# Nanobody swaps against a glyoxalase-family protein

A methionine, its flexible, nonpolar side chain extending from a helix, marks this site on a glyoxalase/bleomycin resistance protein/dioxygenase from Pseudomonadota. The binder is a nanobody (VHH). All structures and binding effects here are model predictions, not experimental findings.

Target sequence: MAVQLNHTIVWSSDQTMSARFLAEILGRPAPTRFGHFDVVELDNGVSLDFADAKGSIHPQHYAFLISDADFDAVLSRIRERGLEYWADPMRHRPGEINHNNGGRGVYFPDPDGHFLEVITRPYGSSAAEPVASG

Starting nanobody: EVQLVESGGGLVQPGGSLRLSCTASGMIFRLNKMGWYRQAPGNQRELAATITSKDSTNYADSVKGRFTISRDKNTVYLQMNSLKPEDTAVYYCHLFALTRSETFKAYWGQGTQVTVSS

Computed backbone of the complex, before any changes:
């Protein structure tokens, strides 16, 4: 069996808010409750388990690989909700997307400042290689 | 329709204090986060302080210990103490809330200028 990420915890100031936000932006089904977590399951079987933090939240980076069609939908939802977004992780290119790795990508924050990214091509891809539809 | 009404900006000397307020009018659902972001000339808008409907607070490192965010119902306050010239910026009230249509939306105030200068 190959090593696969199965789940990870996403610390939040309000787990219900953060889980619903991510599910809504990514077009995922509504979060489900599992134990003390609000869970967003991705199409590859990985789950993000949102939990209320008891202390400081240190921002983390999460990147999601999505299809070209899904990218248009995600970007539209980001813009409709008045969210800030950037082409780059250092926030030097506001209101822009990038075309890294022969695809498209964009960064935007979750409610607690976790820096989210959606991309249509995996890191290190050649420009000629299309991303599989999910 | 949600509207944000900001007040409290102005000119203050280094070491001084200001208190910003922002009231959200209209329908606000229980699940929300309010706060303040700031934008200095030539810089990007950055978080200063936020508070959730569960009273969880979050501060930028640059303001911890000097700024205090507090909330009374639909009004958020930012007490800014020990102000520095680096705090000079337009401060925008921010609301992130579940709307009547059950989608989240971000709302921004028009901004209030804070100037820290001798």

Numbering is sequential along each chain, not by an antibody scheme. At the start, binder Leu31, Lys33, Phe96 and Phe104 surround target Met17, while CDR3 also runs past target Arg20 and Arg81. Each round changes the current lead, initially this starting design, and is compared with it. A swap carries forward only where stated.

## Round 1: glutamate 102 to arginine

If you swap glutamate 102 to arginine, predicted binding goes down. Glu102 in CDR3 only grazes target Arg20, and the variant has no reliable placement on the target. Losing an acid near that positive side chain may be the cost.

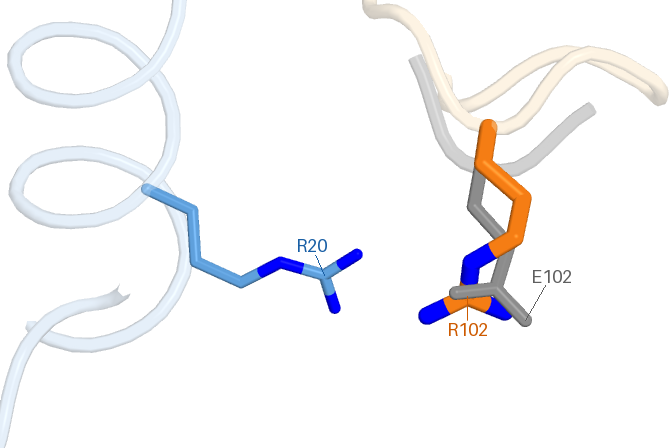
Glutamate 102 to arginine beside target Arg20, with the old side chain gray, the new one orange and the target blue. Each close-up shows one of several predicted models, with close polar atoms joined by dashes; the text follows the consensus of the predictions, so the two can differ.

## Round 2: lysine 33 to arginine

Should lysine 33 become arginine, recognition is expected to deteriorate. Lys33 in CDR1 lies against target Met17 and hydrogen-bonds to the backbone of Pro111. Arginine keeps the charge but leaves the docking uncertain, perhaps because its broad, flat tip fits less well.

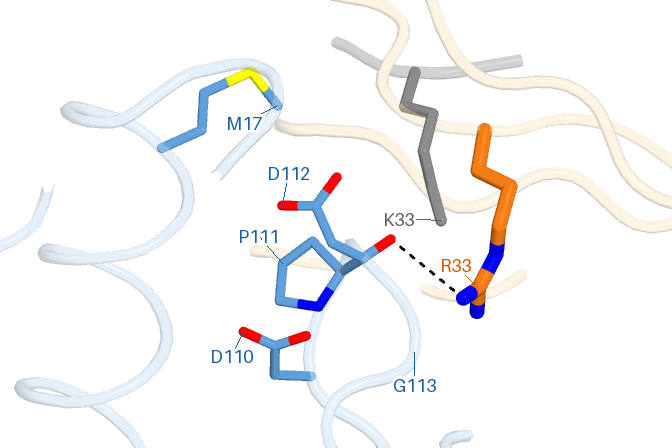
Lysine 33 to arginine, with target Met17 and Asp110 through Gly113.

## Round 3: glutamate 102 to valine

If glutamate 102 were changed to valine, modelled binding would be compromised. The light touch on target Arg20 gives way to an unsettled complex. Valine is neutral, which suggests that removing the acid matters even without adding a positive charge.

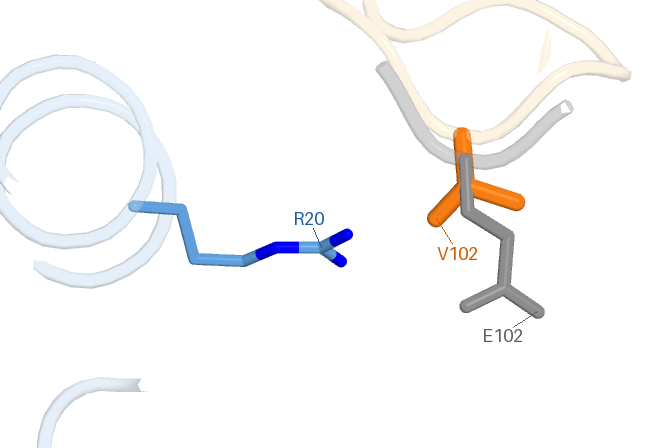
Glutamate 102 to valine beside target Arg20.

## Round 4: alanine 106 to glutamate

When alanine 106 to glutamate is introduced, predicted binding declines. Ala106 in CDR3 makes a backbone-to-backbone hydrogen bond with target Arg81 and rests on Gly82. The variant does not dock convincingly, and so close an approach may suit alanine's compact methyl group.

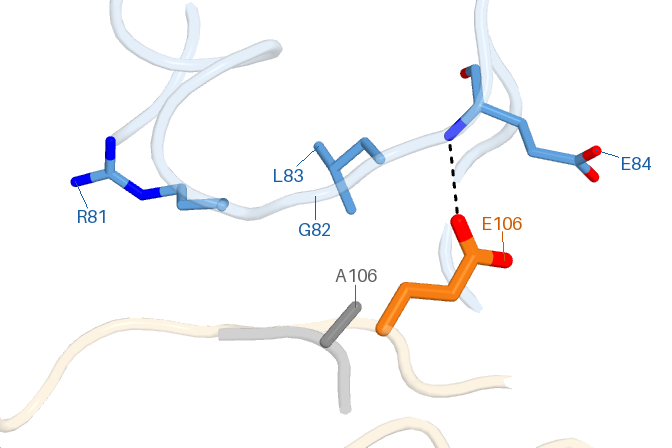
Alanine 106 to glutamate, with target Arg81 through Glu84.

## Round 5: asparagine 58 to tyrosine

The computed effect of asparagine 58 to tyrosine on affinity is detrimental. Asn58 in CDR2 has no lasting contact with the target, and the tyrosine variant has no dependable position. The contacts do not explain the loss.

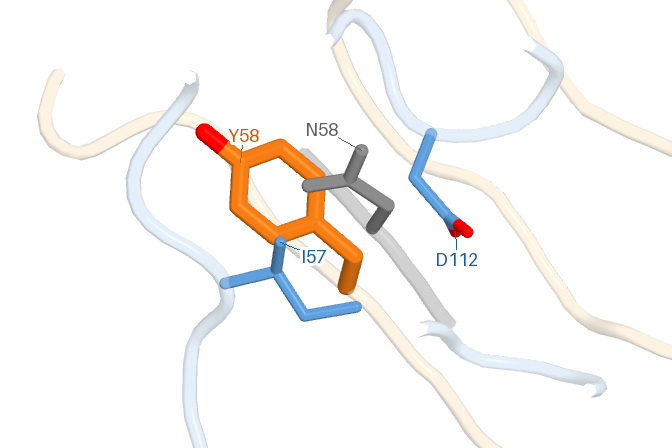
Asparagine 58 to tyrosine, with target Ile57 and Asp112.

## Round 6: lysine 105 to arginine

Consider lysine 105 to arginine, which is predicted to improve binding. Lys105 in CDR3 leans on target Arg81, whereas arginine hydrogen-bonds to the backbone of Glu80. Its reach and extra donors plausibly suit a carbonyl near the helix end, outweighing a lost contact between binder Leu31 and target Thr16. This variant becomes the current lead.

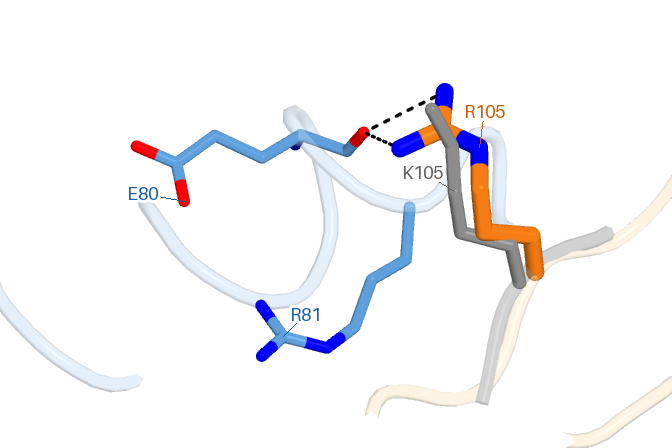
Lysine 105 to arginine, with target Glu80 and Arg81.

## Round 7: threonine 52 to aspartate

If you swap threonine 52 to aspartate, predicted binding falls sharply. Thr52 in CDR2 sits against target Ser13, and its replacement leaves the binding mode unresolved. Threonine's particular pairing of a hydroxyl and a methyl may be needed here.

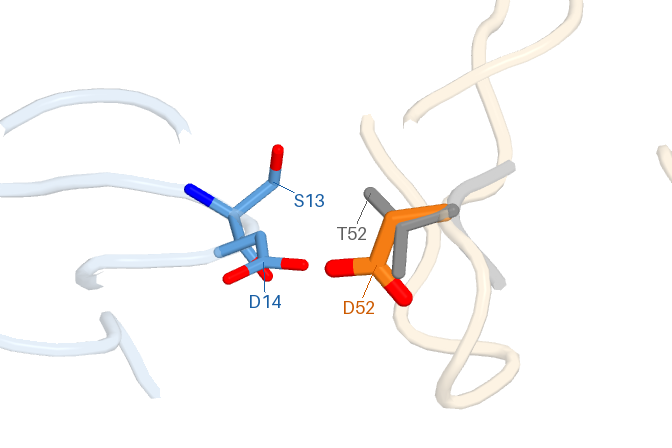
Threonine 52 to aspartate, overlaid on the earlier design's pose, with target Ser13 and Asp14.

## Round 8: serine 56 to valine

Should serine 56 become valine, recognition is expected to improve. Ser56 in CDR2 touches target Ser13 and hydrogen-bonds to its backbone. Valine keeps only the packing, so a fuller nonpolar contact may be worth more than a bond that water can also supply. The swap joins the current lead.

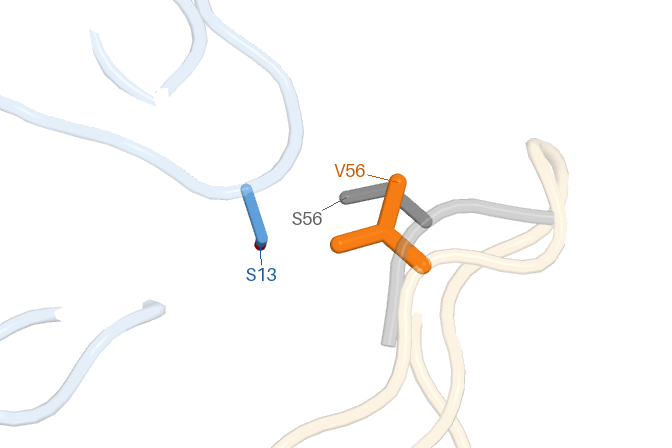
Serine 56 to valine beside target Ser13.

## Round 9: threonine 52 to valine

If threonine 52 were changed to valine, modelled binding would be severely compromised. Thr52 now just brushes target Ser13, yet the variant finds no trustworthy fit. Valine has nearly the same shape and, like aspartate, lacks the hydroxyl. That group may support the loop, though the contacts cannot show this.

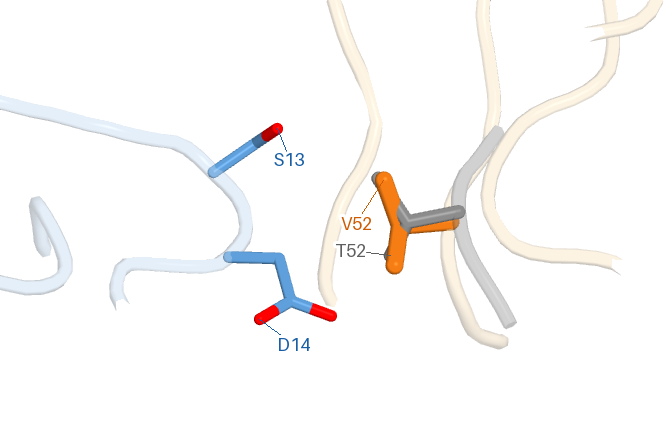
Threonine 52 to valine, overlaid on the earlier design's pose, with target Ser13 and Asp14.

## Round 10: glutamate 102 to glycine

When glutamate 102 to glycine enters the current lead, predicted binding declines. By now binder Glu102 forms a salt bridge with target Arg20, which glycine hardly reaches. Binder Leu31 regains target Thr16, but that does not compensate. All three replacements point to the value of the acid.

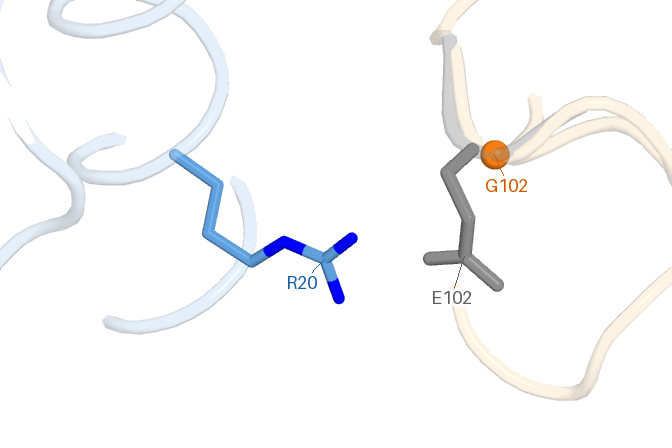
Glutamate 102 to glycine beside target Arg20.

## Round 11: alanine 106 to glycine

The computed effect of alanine 106 to glycine on affinity is strongly detrimental. Binder Ala106 holds its backbone bond to target Arg81, while the glycine variant cannot be placed with confidence. Glycine could make that bond but may loosen the chain. With glutamate also disfavored, alanine seems to balance compactness and restraint.

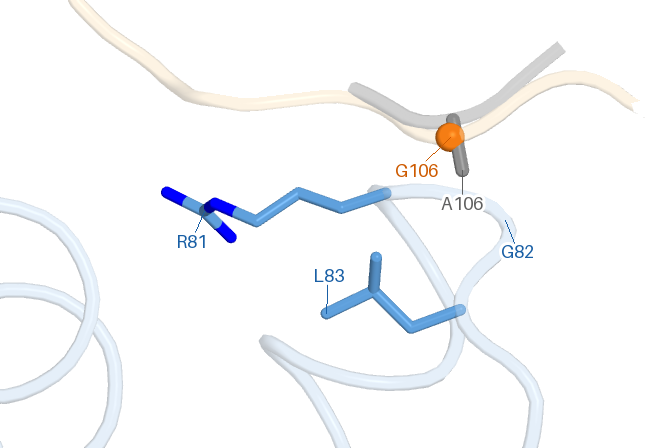
Alanine 106 to glycine, with target Arg81, Gly82 and Leu83.

## Round 12: asparagine 32 to proline and valine 56 to methionine

Consider asparagine 32 to proline with valine 56 to methionine, a pair predicted to worsen binding greatly. Asn32 in CDR1 skims target Met17, and binder Val56 rests on target Ser13. The double variant has no clear docking. Proline could distort CDR1, or methionine could be too long, but their effects cannot be separated.

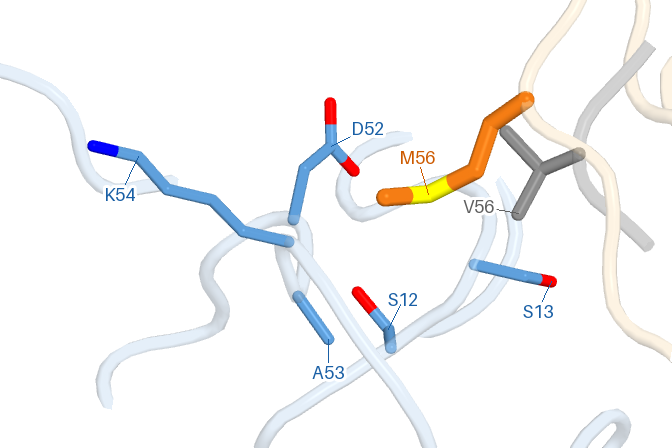
Valine 56 to methionine, with target Ser12, Ser13, Asp52, Ala53 and Lys54.

## Round 13: asparagine 58 to glutamine and phenylalanine 104 to histidine

If you swap asparagine 58 to glutamine and phenylalanine 104 to histidine, predicted binding drops steeply. Binder Asn58 still makes no regular contact. Phe104 in CDR3 covers target Met17, Arg20 and Phe21, with its backbone bonded to Glu24. The resulting complex is uncertain. A smaller, more polar ring could suit this patch poorly, but neither swap is isolated.

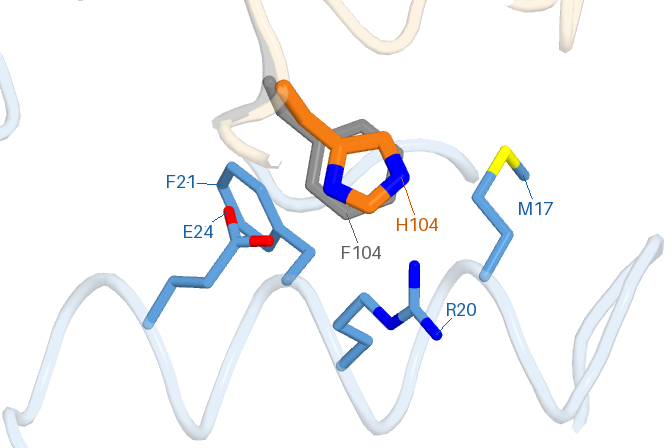
Phenylalanine 104 to histidine, with target Met17, Arg20, Phe21 and Glu24.

## Round 14: leucine 98 to phenylalanine

Should leucine 98 become phenylalanine, recognition is expected to deteriorate markedly. Leu98 in CDR3 makes only glancing contact with target Arg20, and the variant lacks a credible placement. That small contact hardly explains the loss, though a rigid ring might crowd its neighbors.

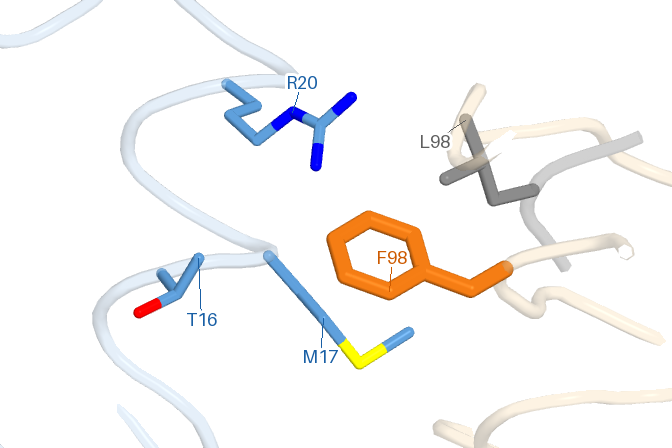
Leucine 98 to phenylalanine, with target Thr16, Met17 and Arg20.

## Round 15: phenylalanine 104 to asparagine

If phenylalanine 104 were changed to asparagine, modelled binding would be badly compromised. The ring that covers target Met17, Arg20 and Phe21 is gone, and no firm arrangement emerges. This single swap supports the inference that the patch needs a large nonpolar partner.

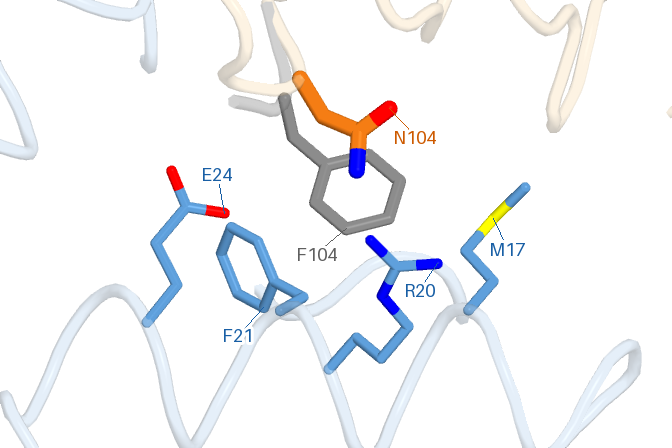
Phenylalanine 104 to asparagine, overlaid on the earlier design's pose, with target Met17, Arg20, Phe21 and Glu24.

## Round 16: phenylalanine 96 to leucine

When phenylalanine 96 to leucine is introduced, predicted binding improves. Phe96 in CDR3 contacts target Met17, Phe21, Leu83 and Pro111, and leucine keeps all but Leu83. Meanwhile, binder Leu31 gains target Thr16 and Arg20, and binder Lys33 settles against target Pro111. The smaller side chain may let CDR1 sit closer. This variant is the new current lead.

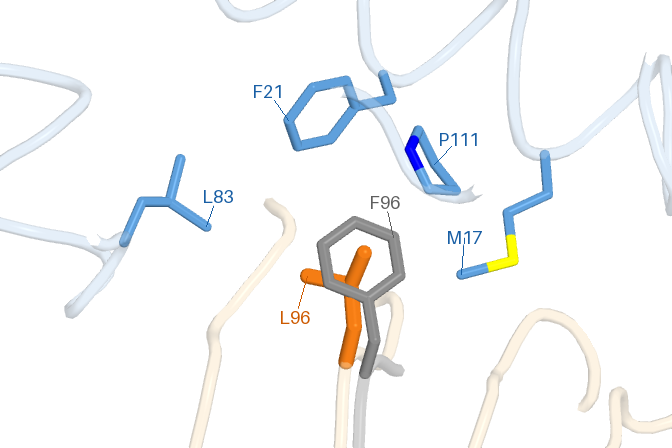
Phenylalanine 96 to leucine, with target Met17, Phe21, Leu83 and Pro111.

## Round 17: threonine 99 to aspartate and threonine 103 to arginine

The computed effect of threonine 99 to aspartate plus threonine 103 to arginine on affinity is beneficial. Both lie in CDR3, and position 99 has no persistent target contact before or after. Thr103 touches target Glu24 and Arg81, while Arg103 keeps only Arg81, bringing like charges close. Binder Leu98 now packs against target Arg20. Arginines can stack despite their charge, but the contacts do not clearly explain the gain, and neither swap alone can be credited. Both are kept.

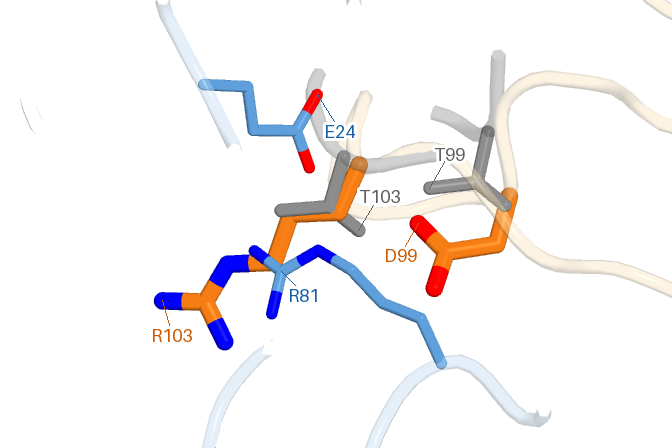
Threonine 103 to arginine and threonine 99 to aspartate, with target Glu24 and Arg81.

## The resulting nanobody

The best design overall carries Val56, Leu96, Asp99, Arg103 and Arg105. It is predicted to bind far better than the start, with a confidently modelled interface.

Final sequence: EVQLVESGGGLVQPGGSLRLSCTASGMIFRLNKMGWYRQAPGNQRELAATITSKDVTNYADSVKGRFTISRDKNTVYLQMNSLKPEDTAVYYCHLLALDRSERFRAYWGQGTQVTVSS

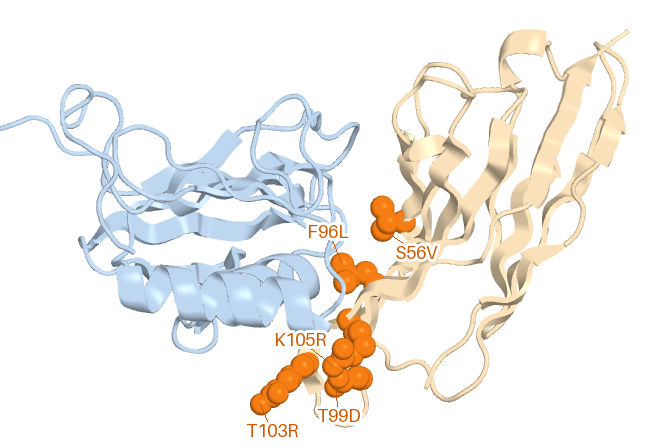
The whole final complex, with the target pale blue, the binder pale orange and side chains that differ from the start as orange spheres.

## What this target wants

The predictions favor nonpolar cover for target Met17 and Phe21, with phenylalanine at binder position 104 and the smaller leucine at 96. Binder Leu31, Lys33 and Leu98 flank this core, and valine at 56 suits target Ser13.

Around the core, they favor binder Glu102 opposite target Arg20, binder Arg105 reaching the backbone of target Glu80, and binder Ala106 pairing with the backbone of target Arg81. Binder Asp99 and Arg103 are supported only as a pair. Other binder contacts remain untested: Lys54 forms a salt bridge with target Asp14, while framework Gln44 meets target Met90 and Arg91, and framework Trp108 meets target Glu84.

On the binder, the predictions argue against losing the acid at 102 or the hydroxyl at 52, placing a small polar residue at 104, adding bulk at 33, 58 or 98, and putting glycine or glutamate at 106.